Q: The target is an mRNA interferase from Eubacteriales: MTTFNKYDVIFGEFPDNDGSIQSGYRPGIVIQNNIGNKYSPTLIVMPLTSRLKNLEQATHLFIKHSKENGLKRDSILLAEQISTINKEKAKKIGHIEDRMLQKDIFKCFIYSAAYGERDADLKELKMS

The starting binder is: SPNDYIEHFEDVEIIREFDDGEIAAFKSDGQWYLQTEDMVYVFDPDLTEEEFLDAVLEFLGLA

This is the structural model for those sequences.
Amino acid sequence: MTTFNKYDVIFGEFPDNDGSIQSGYRPGIVIQNNIGNKYSPTLIVMPLTSRLKNLEQATHLFIKHSKENGLKRDSILLAEQISTINKEKAKKIGHIEDRMLQKDIFKCFIYSAAYGERDADLKELKMS
Amino acid sequence: SPNDYIEHFEDVEIIREFDDGEIAAFKSDGQWYLQTEDMVYVFDPDLTEEEFLDAVLEFLGLA
Repeated sequence: MTTFNKYDVIFGEFPDNDGSIQSGYRPGIVIQNNIGNKYSPTLIVMPLTSRLKNLEQATHLFIKHSKENGLKRDSILLAEQISTINKEKAKKIGHIEDRMLQKDIFKCFIYSAAYGERDADLKELKMS
Repeated sequence: SPNDYIEHFEDVEIIREFDDGEIAAFKSDGQWYLQTEDMVYVFDPDLTEEEFLDAVLEFLGLA
């Protein structure tokens, strides 16, 4: 059984309902915590595209392809297009090894949901 | 160069190729797929081969 970890690069089936199309297989980065990765039948994943557009958007992040991450082309992470996908339909193709890049990926994930939240509300989450 | 996502699928039967093989309509394990530059689309499995090819041509703007 394939083991998934946070910051793995996967090839998996993302939802898409458009006419005769039911879904699409593409690369993505696992952002789910490792407890979820071990026990859940699903993964929380942000997709990657090789169409290098809109790099100035705060939820987009350039990912250079490498042997370690398993990508064959330079890609952009689309953190705002986060999806839950079926773990059985996913294949690990690599892993993001660089610690600084992992932090940038996490920032994009947080930014996609938390931008514009009041500072008091964000601080309250850290109170414990 | 094209992303070779077809390698992730088993028992592939190429139905039709486009753009010098960079785009490929194929069948795998009873399912209809279209590989494009960026991803592999999954089509409705209840389509006939003719209906699948018609949908592919429409999607690509060739029909």

A: No binder here has been made or tested; all structures and binding effects are predictions.

Q: The first step mutates the binder with N3E, V40F, V42H and F43N. N3 grazes target K72. V40, V42 and F43 form a strand along target S20 to Y25, with backbone hydrogen bonds from both valines. What's the binding outcome?

A: A large predicted reduction, with no reliable pose. Three changes in one contacting strand may disrupt its pairing with the target. The starting design remains the reference, the best so far.

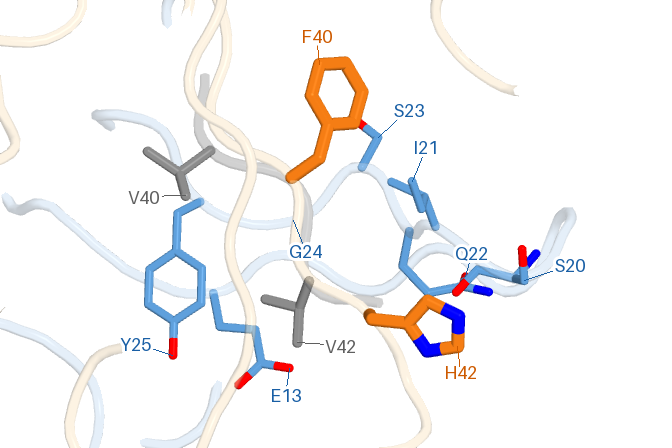
V42H and V40F near target Q22 to Y25, with old side chains gray, new ones orange and target residues blue. Throughout, dashed lines are the polar contacts of just the one model drawn; a bond that most other predictions lack is treated as absent in the text.

Q: Next are H8Y, M39I, V40A and L47E. H8 rests on target F11, M39 on target G24 and R26; V40 pairs with target Y25, and L47 brushes target S20. Up, down or flat?

A: Down, as modelled. Y8 adds target I93 and E47 hydrogen-bonds to target S20, but binder D38 loses its salt bridge to target R26. That loss may matter, though no single mutation can be blamed.

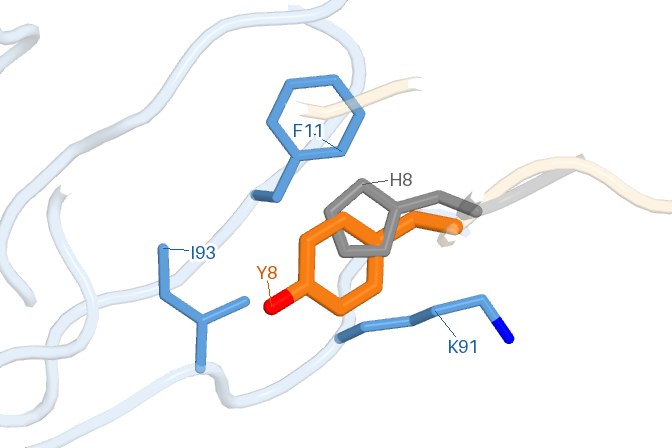
H8Y beside target F11, K91 and I93.

Q: Now S1T, F9V, E37Q and V40L. S1 skims target R73, E37 forms a salt bridge with it, F9 lies against target F11 and Y25, and V40 pairs with the latter. Keep or toss?

A: Toss; predicted binding is far worse, and the pose is uncertain. Losing an aromatic ring and a charge together could be responsible.

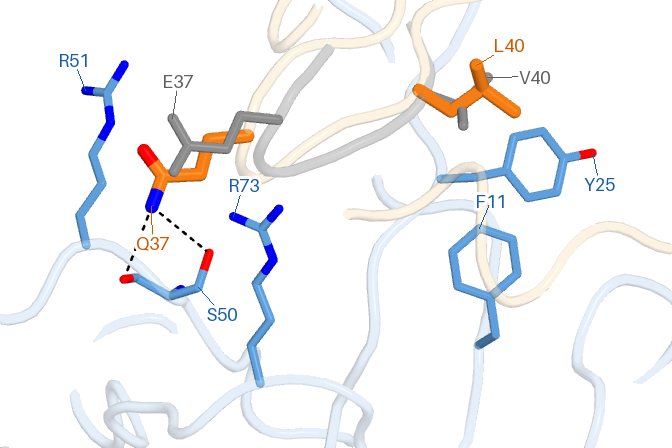
V40L and E37Q with target F11, Y25, R51 and R73.

Q: M39 sits against target G24 and R26. How does M39H alone alter the interaction?

A: It is greatly diminished in the prediction. H39 packs against target R26 and hydrogen-bonds to it, but leaves G24. The spot probably suits a nonpolar chain better than a polar ring.

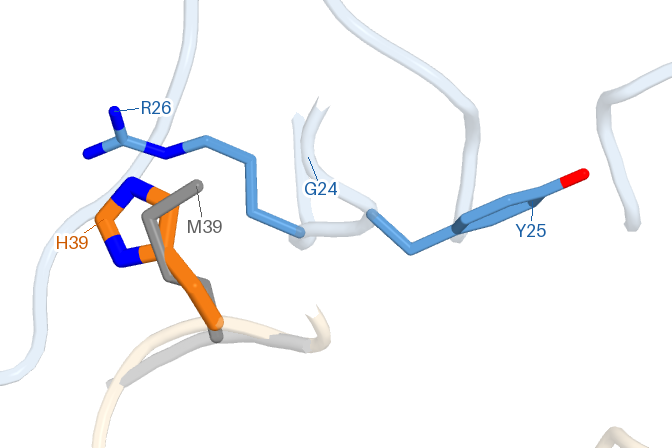
M39H beside target G24, Y25 and R26.

Q: Take Y33L, E37D and D44K. Y33 grazes target Y25, E37 bridges to target R73, and D44 pairs its backbone with target S20. Which direction does binding move?

A: Upward, by prediction, making this the new reference. L33 has no lasting contact. The shorter D37 switches to a salt bridge with target R51 and adds a backbone hydrogen bond to S50. K44 keeps its pairing, packs on target S20 and bonds to the G19 backbone. Both loops flanking the binder strand seem better anchored, though the credit can't be divided.

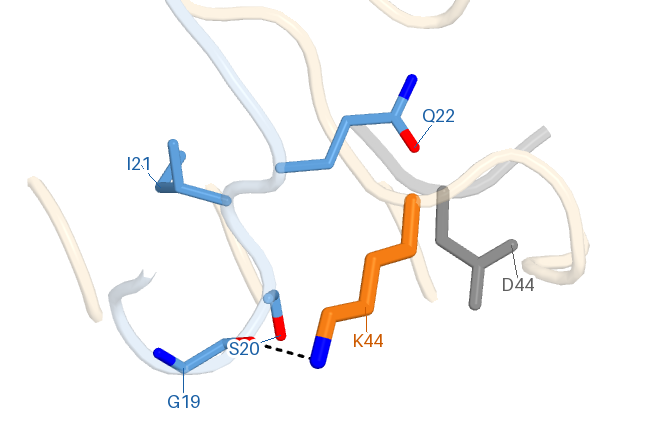
D44K beside target G19 to Q22.

Q: V42 pairs with the backbone of target Q22 and S23 and packs on S23 and Y25. Is binding worse or better with V42Q?

A: Much worse, computationally. Q42 keeps the pairing but trades packing on target S23 for a hydrogen bond. Valine favors strands, and a flexible, neutral amide may not repay the loss of its compact fit.

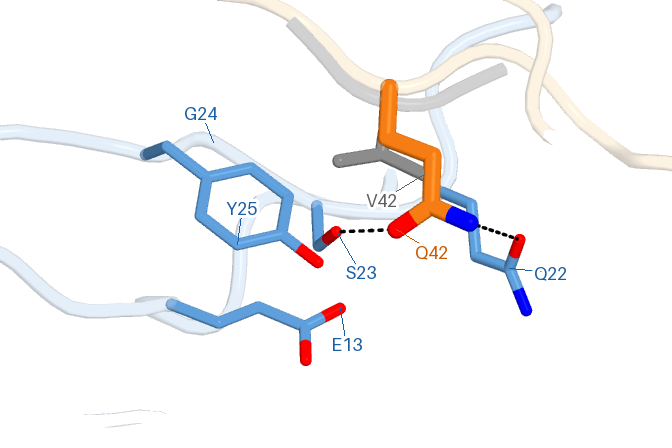
V42Q with target E13, Q22, S23 and Y25.

Q: F43 leans on target S20 and I21. What's the outcome of F43Y?

A: No meaningful predicted shift, so the reference stands. The ring touches the same residues, and the hydroxyl apparently adds nothing.

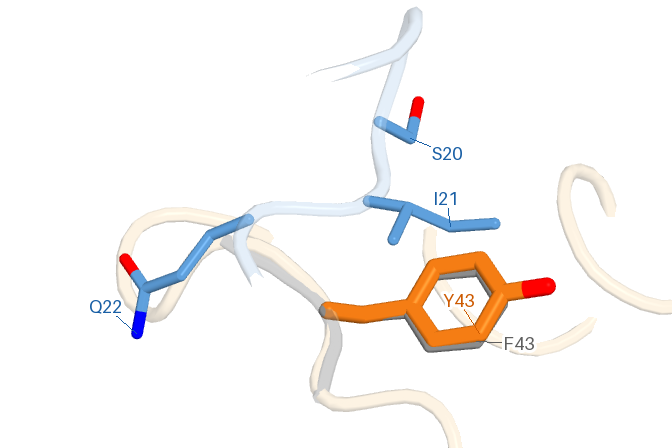
F43Y beside target S20, I21 and Q22.

Q: Then S1A, D4A and F9A. S1 and D4 only brush target R73 and K72, respectively, while F9 packs on target F11 and Y25. Up, down or flat?

A: Sharply down in the model, with no dependable pose. F9A is the likeliest cause, since it removes the most contact, but it isn't isolated.

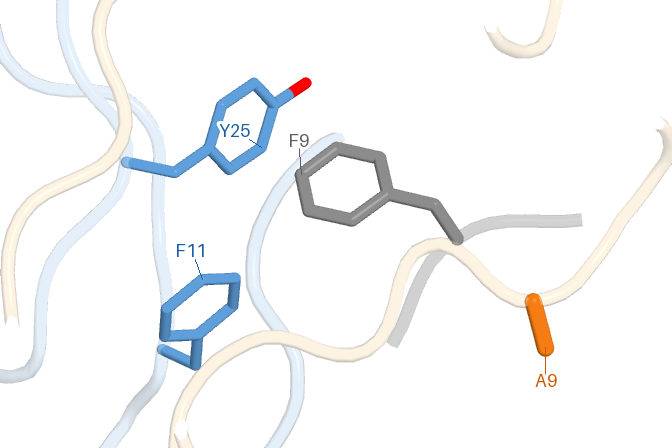
F9A near target F11 and Y25, with the variant laid onto the earlier pose.

Q: F9I alone replaces the ring that touches target F11 and Y25. Keep or toss?

A: Toss; computed binding falls steeply. I9 holds no steady contact, and new contacts from binder Y5 don't compensate. Being hydrophobic seems insufficient: spanning these two target rings probably takes phenylalanine's reach and flat face.

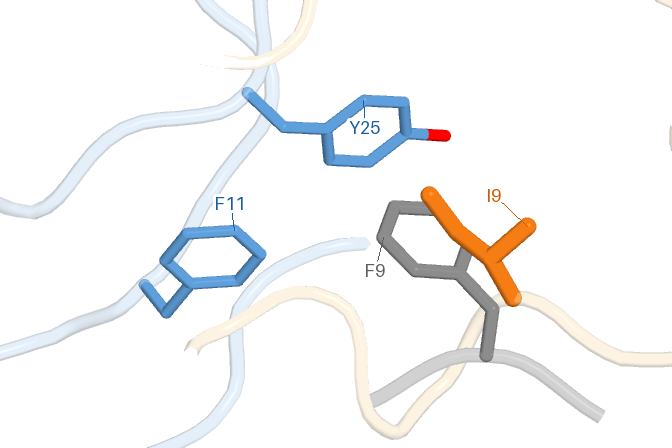
F9I beside target F11 and Y25.

Q: Consider F9W, D38S, V40Y and A55T. F9 touches those same rings. D38 bridges to target R26 and hydrogen-bonds to T49 and S50. V40 pairs with target Y25, and A55 skims target S20. How does the interaction change?

A: It is predicted to weaken greatly, and no trustworthy pose emerges. Serine cannot form the salt bridge, and the larger rings may crowd the interface. Tryptophan can't be judged separately here.

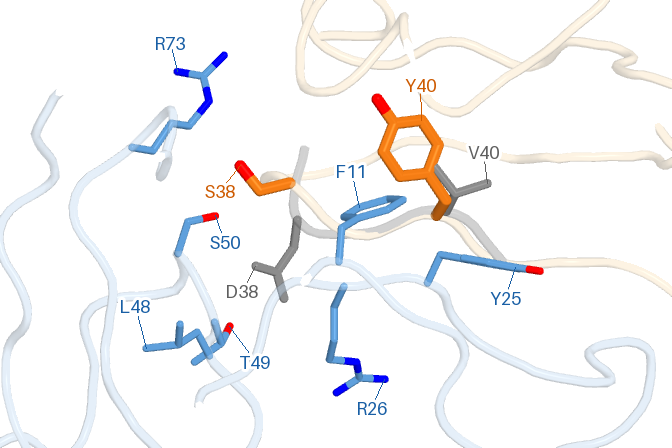
D38S and V40Y with target Y25, R26, T49 and S50.

Q: Next come V42R, K44R and F59H. V42 lies along target Q22, S23 and Y25, K44 holds target G19 and S20, and helix residue F59 touches target I21. Which way does binding go?

A: No clear predicted change, and the reference stays. R42 keeps the pairing and gains a salt bridge to target E13. R44 loses target G19 but reaches Q22, while H59 still touches target I21. The salt bridge may offset the loss of valine, as glutamine could not.

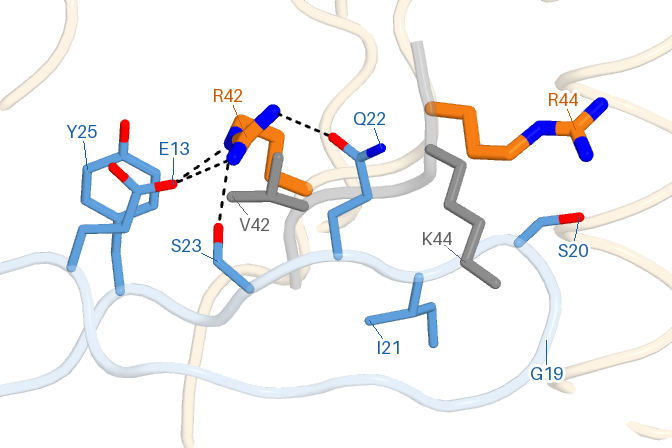
V42R and K44R with target E13, S20, Q22 and S23.

Q: Now P2Y, N3Y, D37E and K44N. P2 and N3 graze target R73, D37 holds target S50 and R51, and K44 holds target G19 and S20. Worse or better?

A: Worse, as modelled. Neither tyrosine settles on the target, E37 makes only glancing contact, and N44 keeps just its backbone pairing. Giving up the anchors gained in step 5 is the likely cost.

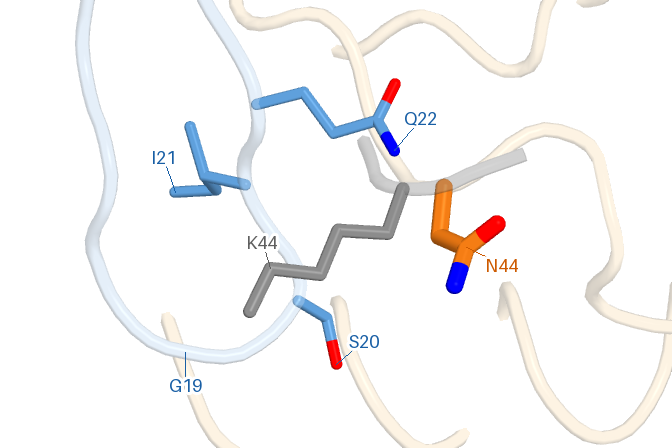
K44N beside target G19 to Q22.

Q: What's the outcome of Y5N, E7V, H8F and D38W? Y5 packs on target F11 and P27, E7 bridges to target K72, H8 touches target F11 and K91, and D38 engages target R26 and T49 to R51.

A: A predicted reduction. F8 adds target I93 and W38 packs broadly, but N5 leaves target P27, and the salt bridges from binder positions 7, 37 and 38 all vanish. Extra packing apparently can't replace them on this basic surface.

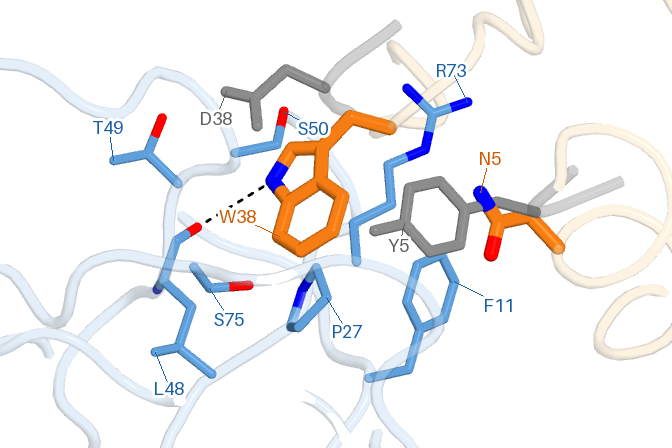
D38W and Y5N with target F11, P27, T49, S50 and R73.

Q: P2 brushes target R73. Up, down or flat after P2D?

A: Flat in the prediction, so it isn't adopted. D2 only skirts target K72 and R73, probably too loosely for its charge to help.

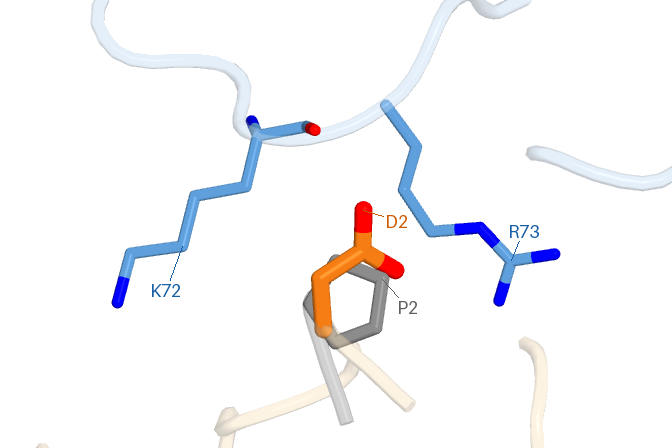
P2D near target K72 and R73.

Q: Take Y5F, H8Y, M39L and Y41I. Y5 covers target F11 and P27, H8 target F11 and K91, M39 target G24 and R26, and Y41 target I21. Keep or toss?

A: Keep; predicted binding improves, and this becomes the reference. F5 and I41 retain their partners, L39 stays on target R26, and Y8 packs on target F11 and I93. Binder D4 gains a backbone hydrogen bond to target K72. Better nonpolar packing is plausible, but H8Y also appears in unsuccessful step 2, so it guarantees nothing.

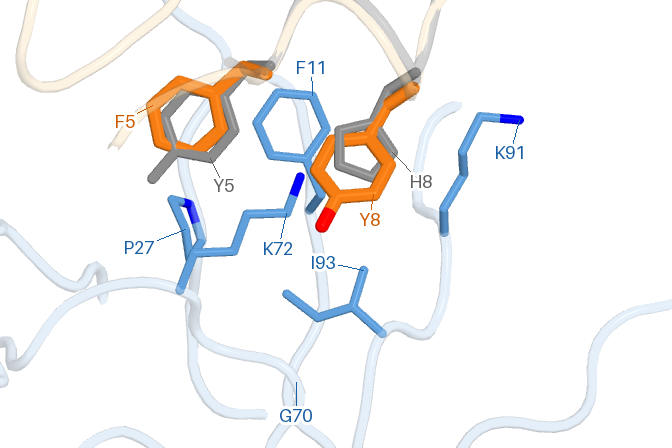
H8Y and Y5F with target F11, P27, K91 and I93.

Q: I41 rests on target I21. How does reverting it, I41Y, alter the interaction?

A: It is essentially unaltered in the model, and I41 stays. Tyrosine also packs on target I21, although binder K44 loses contact with target N17 and Q22. The previous gain probably comes from the other three mutations.

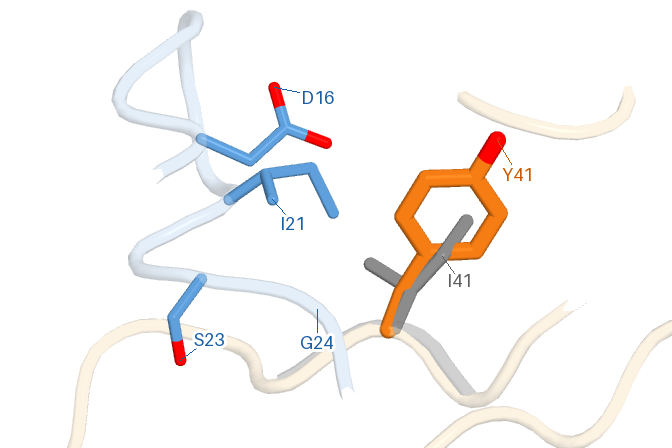
I41Y near target I21, S23 and G24.

Q: In the reference, N3 now hydrogen-bonds to target S50 and packs on R73. Which direction does N3W take binding?

A: Upward, by prediction, giving a new reference. W3 makes no steady target contact, while binder D4 gains packing on target R73. The contacts don't really explain this; an indirect effect on the loop is possible.

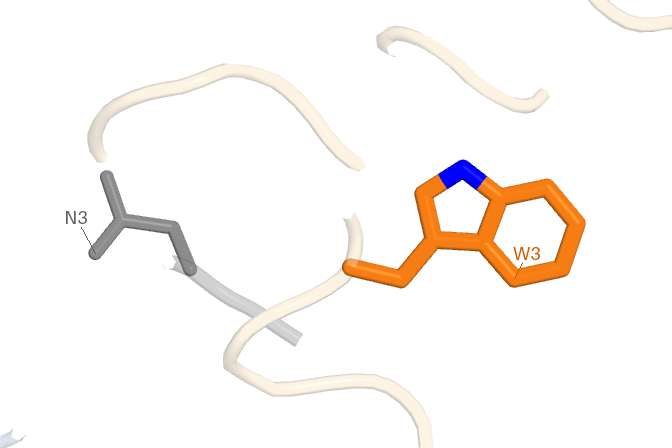
N3W, with the old binder laid onto the new pose and no target residue close enough to draw.

Q: Worse or better with D38E, V40H and V42A? D38 engages target R26 and T49 to R51, V40 pairs with target Y25, and V42 packs on target Q22, S23 and Y25.

A: Far worse, as computed. The strand pairing survives and E38 bridges to target R26 and R51, but binder positions 37 and 38 both lose their hydrogen bonds to target S50. A42 loses packing on target Q22, and binder D4 lets go of target K72 and R73. The longer acid and altered strand may spoil the fit.

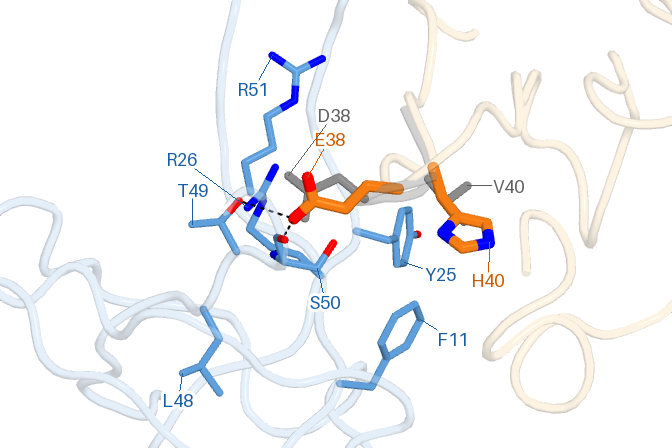
D38E and V40H with target Y25, R26, T49, S50 and R51.

Q: Which design is best overall?

A: The one from step 17, predicted to bind far better than the start, with a confidently modelled interface. It carries N3W, Y5F, H8Y, Y33L, E37D, M39L, Y41I and D44K: SPWDFIEYFEDVEIIREFDDGEIAAFKSDGQWLLQTDDLVIVFKPDLTEEEFLDAVLEFLGLA

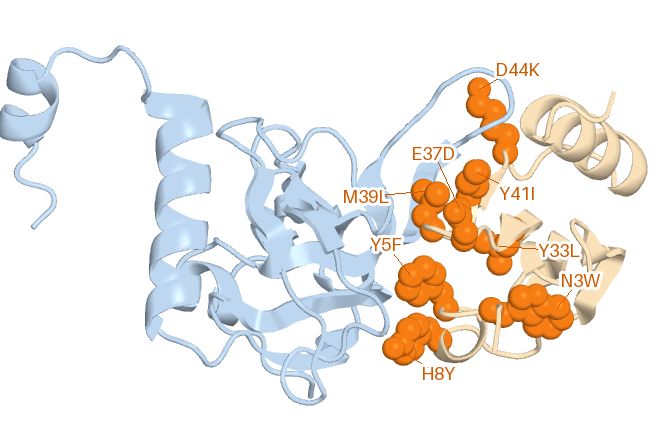
The final complex, target pale blue and binder pale orange, with changed side chains as orange spheres.

Q: What does this target want from a binder?

A: The predictions favor a strand, binder positions 40 to 43, paired with target Q22 to Y25. Valines suit 40 and 42, though 40 is never changed alone. Isoleucine or tyrosine at 41 and phenylalanine or tyrosine at 43 cover target I21. On either side, they favor nonpolar leucine at 39 and lysine at 44.

They also favor aromatic rings at binder positions 5, 8 and especially 9 around target F11, and acids facing the target's basic residues: binder D37 to R51, D38 to R26, E7 to K72 and D4 to R73. W3 helps for unclear reasons.

They argue against shrinking F9, histidine at 39 and glutamine at 42, and, less certainly, against replacing either aspartate at 37 and 38, even with glutamate.